Student: Which surface of the target, a sulfurtransferase from Hahellaceae, does this two-helix minibinder cover?

The target: MARTEFPTDKEGFLRDTRDWSESVAHELARAGSIELDPPRLKLLVAARDYYDQYGQAPLARSFVRHCQQQDPAVSSMTLMQYFPPSSQAGSSIKQICRIAGLPKPPGCL

The starting binder: SREEYREEIRAVMRDVEQNIREIIQEIRMLKALARLLARIGSPDARRLRRELKRKIREDRRDLREFRALYRELRRMLQ

Co-folded model of the target and the binder:
Amino acid sequence: MARTEFPTDKEGFLRDTRDWSESVAHELARAGSIELDPPRLKLLVAARDYYDQYGQAPLARSFVRHCQQQDPAVSSMTLMQYFPPSSQAGSSIKQICRIAGLPKPPGCL
Amino acid sequence: SREEYREEIRAVMRDVEQNIREIIQEIRMLKALARLLARIGSPDARRLRRELKRKIREDRRDLREFRALYRELRRMLQ
């Protein structure tokens, strides 16, 4: 059977972060009409690294500072450009966490 | 529709507002740390303080960019 059985909640967040892979990330992104390219994948991997290190999903500014450790060109606008906010998908950081297979960020709508 | 369009603008504005708040809080924190390092005054403290001042300049640029974006989005709702 094709791998279409990674359980998500009603908003599309993985129920178990351990189900995540690059192929799952592509599926999660397509549900939000986003096609993943190498720069977007790099951001998703960085978000998972943040989660592995701190035990919680990142907020936008904390994530930007985390990314800047490896790539100083990353800014808050970078997140908005790659993952544009929308009424359906929410903030850039919410989308990044969803597609990276992380829990919903605290206080995020 | 016009209302759907306005809802999308508001969604972007909410995220922009949150980014502005977070940048302002970061600037406050970096300024406080830079003041502490200035009181220490060691060669290492001076080097770190220079790095923090650079980060503050970057954050001020980001803040100006987001404030400009917010004003543009607000005009689009008028």

Tutor: It covers a helical patch bearing Arg61, Arg65, Ser76, Met77 and Met80, and the loop from Pro85 to Ser91. Every structure and binding outcome here is computed, not measured. Each variant is compared with the template, the best design so far.

Student: Is binding preserved, improved, or reduced following E7R/L69F?

Tutor: Improved, by prediction. On the first helix, Arg7 rests against target Ser87, which Glu7 only grazed. On the second, Phe69 lies against target Met77, which Leu69 scarcely reached. Aromatic rings suit methionine, though either mutation could be responsible. Both enter the template.

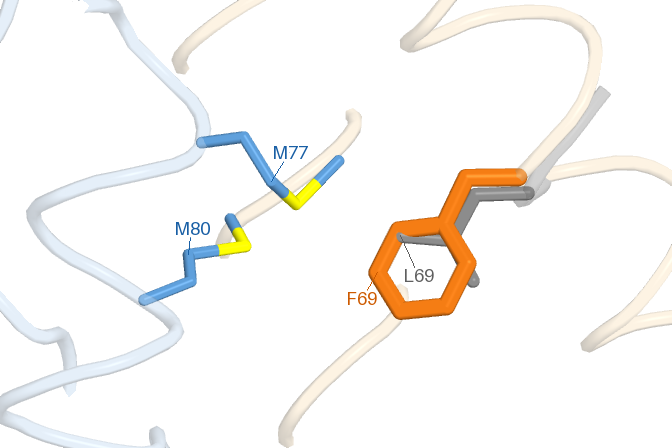
L69F beside target Met77 and Met80, with the old side chain gray, the new one orange and target residues blue. In every panel, a dashed line is a polar contact in that particular model; the text follows the consensus of the predictions, so the two can differ.

Student: Does E26S/K55N make the binder stickier?

Tutor: No, about equally sticky in the model. Ser26 gives up Glu26's salt bridges to target Arg61 and Arg65, while Asn55 stays against Arg65 without lysine's repelling charge. The effects may cancel. The template stays.

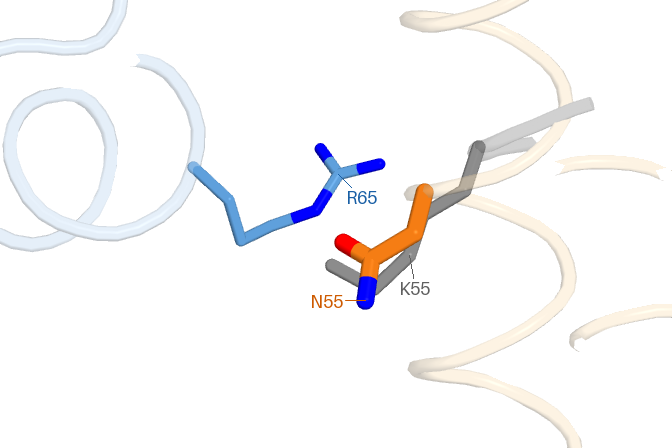
K55N beside target Arg65.

Student: What happens to binding in the V16I/I23Q/K55R variant?

Tutor: It likely goes far down. Ile16 still meets target Met80, and Gln23 adds a hydrogen bond to target Ser76. Arg55 keeps a positive charge near target Arg65 but loses lysine's backbone hydrogen bond. These modest shifts don't readily explain so large a drop.

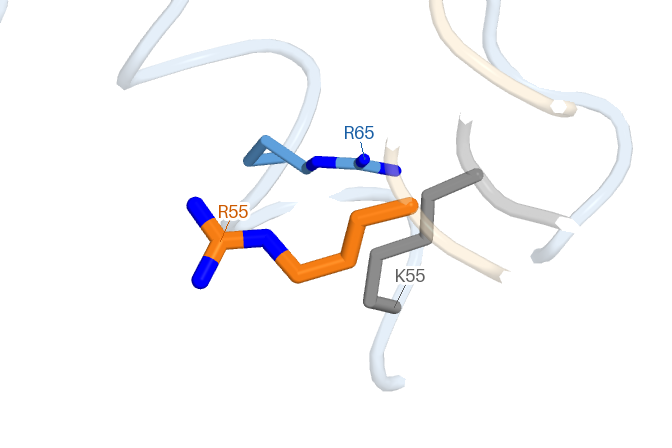
K55R beside target Arg65.

Student: Is binding preserved, improved, or reduced with N19H/E26S?

Tutor: Predicted binding is reduced. His19 hydrogen-bonds to target Ser76, which Asn19 only brushed, but Ser26 again forfeits the salt bridges, and binder Glu65 leaves target Met77. The new bond may not repay those losses.

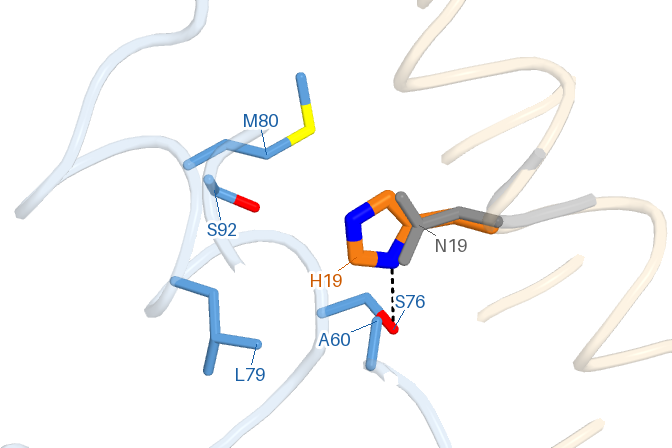
N19H among target Ala60, Ser76, Leu79, Met80 and Ser92.

Student: Does Q18E/F66L make it stickier?

Tutor: Yes, it is predicted to be stickier. Neither residue at position 18 holds a steady contact. Leu66 meets target Ser76, Met77 and Met80, as Phe66 did, and binder Asn19 now hydrogen-bonds to Ser76 and touches Met80, although binder Asp15 and Glu22 lose hydrogen bonds. Perhaps the smaller side chain lets the helices settle closer, but its effect isn't isolated. Both mutations carry forward.

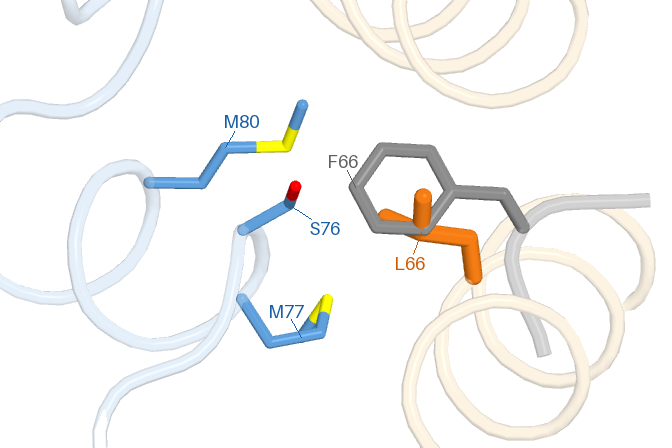
F66L against target Ser76, Met77 and Met80.

Student: What happens with E26S/E72M?

Tutor: Binding likely falls sharply, and the binder sits differently. Ser26 has no lasting contact to replace the arginine salt bridges, while Met72 grazes target Tyr54 where Glu72 held nothing. Losing the acid may loosen an anchor, though the earlier variant with Asn55 tolerated that.

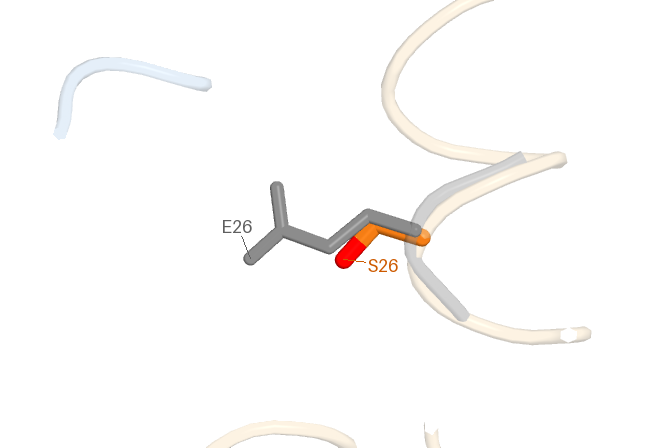
E26S, with the old binder overlaid on the variant's pose and no target residue close enough to draw.

Student: Does R61L/F69Y preserve, improve, or reduce binding?

Tutor: It greatly reduces predicted binding, leaving no reliable placement. The binder's own Arg61 hydrogen-bonded to the backbone of target Pro72 and Val74, which leucine's side chain cannot do. Tyr69 adds a polar hydroxyl to the ring that lay against target Met77. Either could be costly.

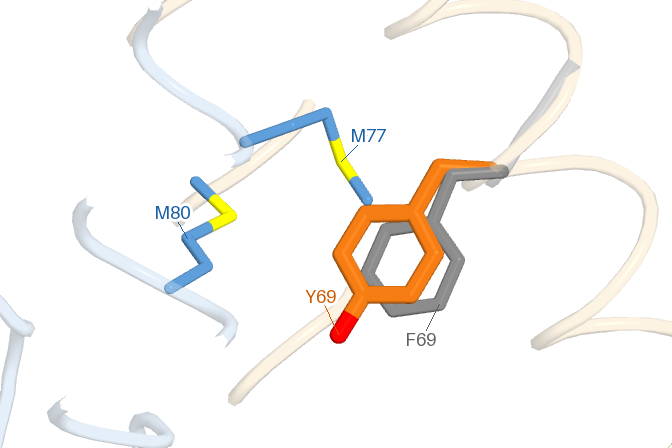
F69Y overlaid on the template's pose, near target Met77 and Met80.

Student: Is D15Q/V16Y any stickier?

Tutor: No, far less sticky by prediction, and the model cannot place it with confidence. Asp15 nestled among target Met80, Pro85 and Ser91 and hydrogen-bonded to the backbone of Ser92, while Val16 touched Met80. Both replacements are larger, and tyrosine especially may crowd that spot.

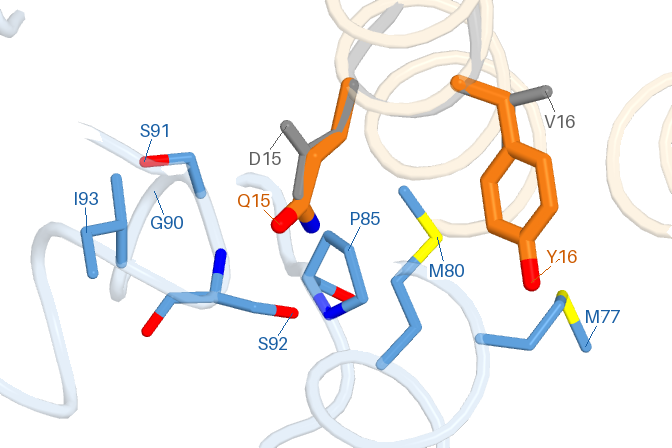
D15Q/V16Y overlaid on the template's pose, near target Met77, Met80, Pro85 and Gly90 through Ile93.

Student: What becomes of binding with E26G/K55R?

Tutor: It likely drops steeply, with the binder repositioned. Gly26 loses the salt bridges and may weaken its helix. Arg55 meets target Leu109, whereas Lys55 met Arg65. Removing an acid while keeping a base plausibly makes the target's arginines less welcoming.

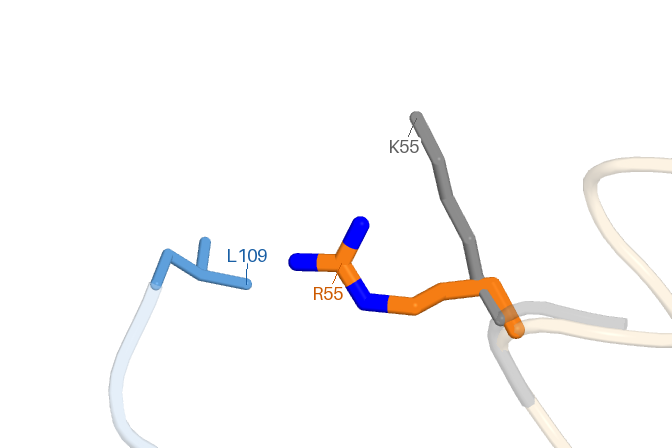
K55R near target Leu109, with the old binder overlaid on the variant's pose.

Student: Is binding preserved, improved, or reduced after N19V/E26Q/E58K?

Tutor: Greatly reduced in the prediction, with a changed pose. Val19 cannot make asparagine's hydrogen bond to target Ser76 and only skims target Leu59. Gln26 and Lys58 abandon their predecessors' salt bridges, with Lys58 ending up near target Gly107. The lost charge pairing probably contributes.

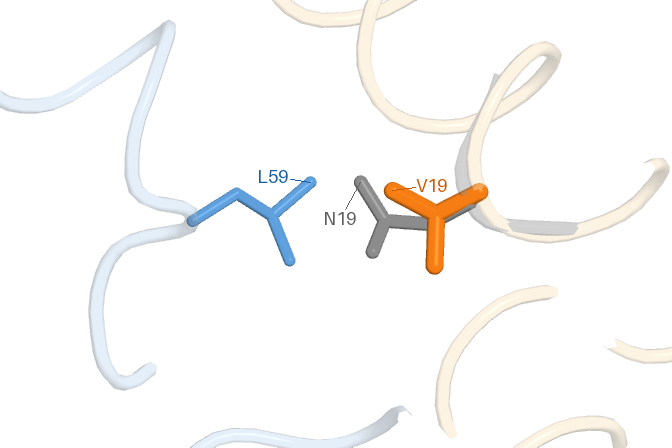
N19V near target Leu59, with the old binder overlaid on the variant's pose.

Student: Does E17R/K55N/E58F make the binder stickier?

Tutor: Yes, stickier, the model predicts. Position 17 has no steady contact either way. Asn55 touches target Arg65 as Lys55 did, but is neutral. Phe58 trades a salt bridge with Arg65 for contact with target Gln68 and Pro72, and proline makes a good partner for an aromatic ring. Removing the lysine may also make that acid easier to spare. All three join the template.

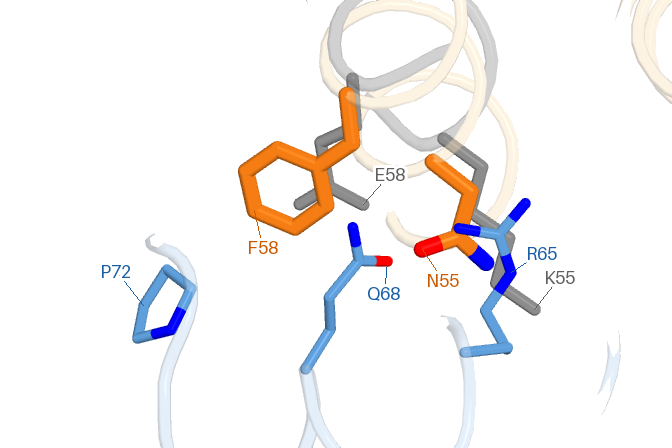
E58F/K55N beside target Arg65, Gln68 and Pro72.

Student: What happens in the E26K/F58A variant?

Tutor: Binding likely goes far down, and no dependable pose emerges. Lys26 would put a positive charge where glutamate paired with target Arg61 and Arg65. Ala58 removes the ring that covered target Gln68 and Pro72. Repulsion and lost contact may compound each other.

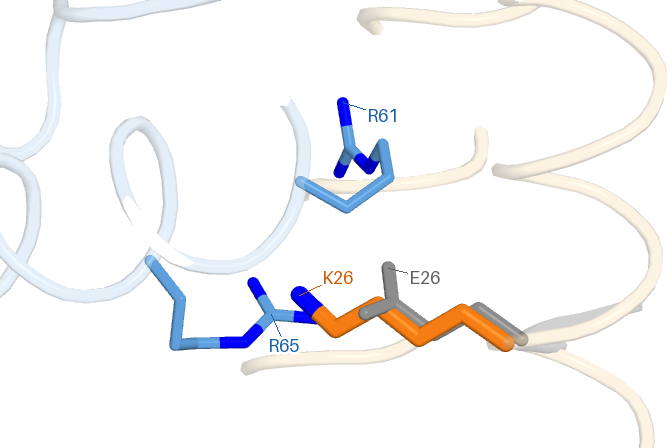
E26K overlaid on the template's pose, near target Arg61 and Arg65.

Student: Is binding preserved, improved, or reduced following R7S/E65D?

Tutor: Reduced, as computed. Ser7 loses arginine's contact with target Ser87. Binder Asp65 keeps glutamate's charge but loses its hydrogen bond to target Ser75 and most of its contact with Met77. Both side chains are shorter, which suggests that reach matters.

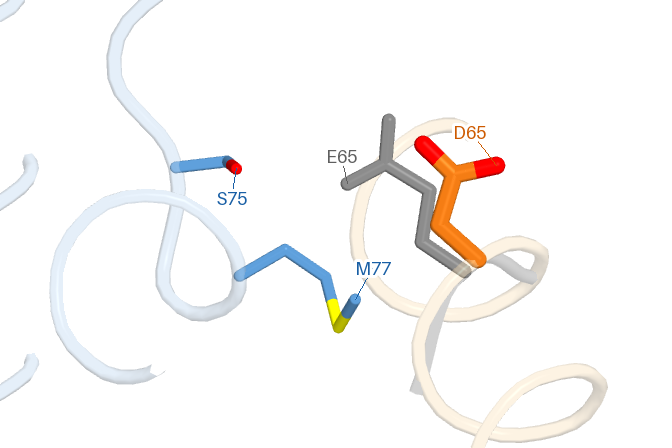
E65D beside target Ser75 and Met77.

Student: Does A11V/L66M make it stickier?

Tutor: No, predicted stickiness is about equal. Val11 keeps alanine's contacts with target Ser86 and Ser87, and Met66 keeps leucine's with target Ser76, Met77 and Met80. Small gains and losses elsewhere seem to balance. The template is unchanged.

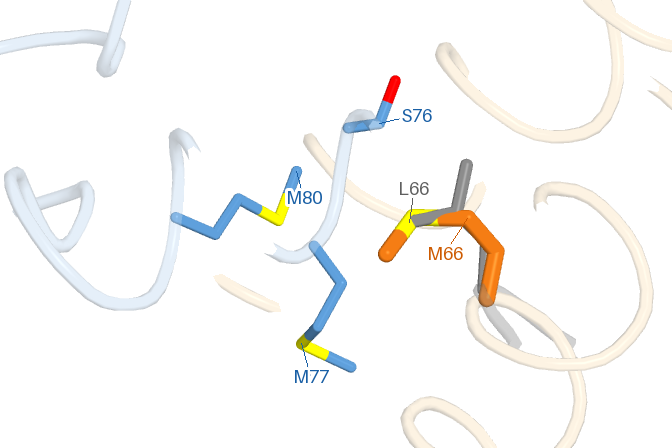
L66M against target Ser76, Met77 and Met80.

Student: What happens to binding with E8S/D15M?

Tutor: It likely stays put. Ser8 loses glutamate's hydrogen bonds to target Ser87. Met15 lies against target Gly90 and Ser91, giving up aspartate's bond to the Ser92 backbone. Binder Phe69 gains contact with target Met80, which may compensate. These loop hydrogen bonds appear dispensable, but neither mutation is kept.

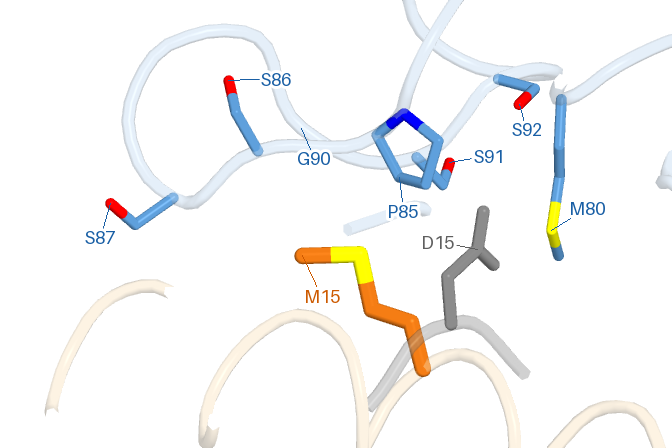
D15M near target Met80, Pro85 through Ser87 and Gly90 through Ser92.

Student: Does R7T/N19M/F58V preserve, improve, or reduce binding?

Tutor: It reduces predicted binding. Thr7 hardly reaches target Ser87, and Val58 loses phenylalanine's snug contact with target Gln68 and Pro72. Met19 touches target Ser76 and Met80 but lacks asparagine's hydrogen bond. Binder Asp62 also shifts from Ser76 to target Gln68. The weakened hold around Ser76 may be part of the cost.

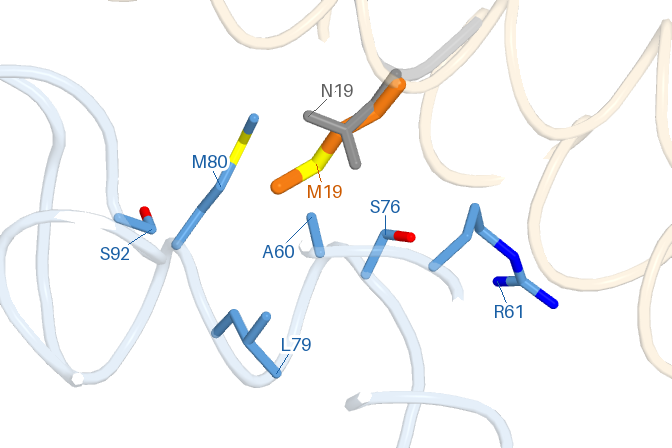
N19M among target Ala60, Arg61, Ser76, Leu79, Met80 and Ser92.

Student: Does E26Y/D62Y make the binder stickier?

Tutor: No, it is predicted to be much less sticky, with no trustworthy placement. Glu26 paired with target Arg61 and Arg65, while Asp62 paired with that same Arg61 and hydrogen-bonded to target Ser76. Tyrosines remove both charges and probably crowd the site.

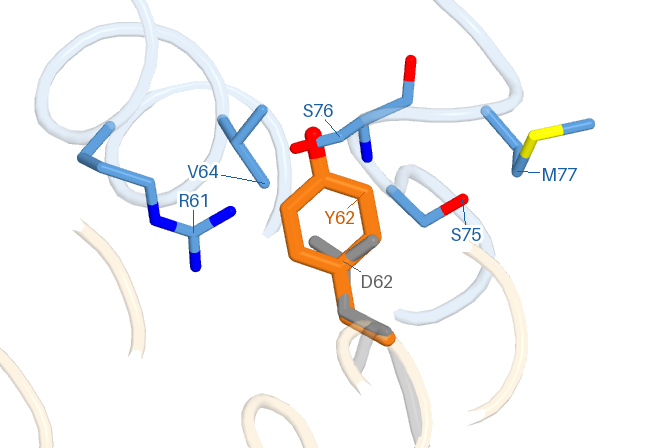
D62Y overlaid on the template's pose, near target Arg61, Val64, Ser75, Ser76 and Met77.

Student: Which design comes out best overall?

Tutor: The one carrying E7R/E17R/Q18E/K55N/E58F/F66L/L69F. Its predicted binding is far better than the starting binder's, and its interface is modelled with confidence.

Its sequence: SREEYRREIRAVMRDVRENIREIIQEIRMLKALARLLARIGSPDARRLRRELKRNIRFDRRDLRELRAFYRELRRMLQ

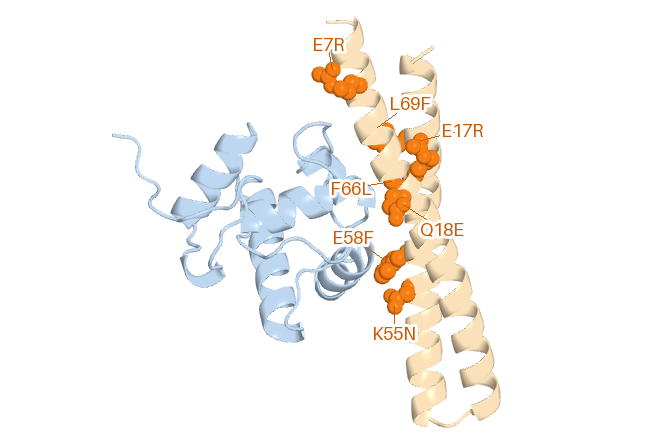
The final complex, with the target pale blue, the binder pale orange and side chains that differ from the start as orange spheres.

Student: So what does this target want from a binder?

Tutor: The predictions favor acids facing target Arg61 and Arg65, supplied by binder Glu26, Asp59 and Asp62, with neutral Asn55 alongside. They favor hydrophobic side chains over target Met77 and Met80: binder Val16, leucine or methionine at 66, and Phe69. Binder Phe58 adds a ring against target Gln68 and Pro72.

Polar groups with the right reach complete the fit. Binder Asn19 and Asp62 hydrogen-bond to target Ser76, binder Glu65 to target Ser75, and binder Arg61 to the backbone of target Pro72 and Val74. Binder Arg7 reaches target Ser87, while positions 8, 11 and 15 along that loop seem more forgiving.

The predictions argue against positive charge facing the target's arginines, tyrosine at binder positions 16 or 62, and shorter side chains at 7, 58 or 65. Dropping Glu26 is tolerated only in the variant that also loses Lys55. Since every variant combines mutations, each of these preferences remains an inference.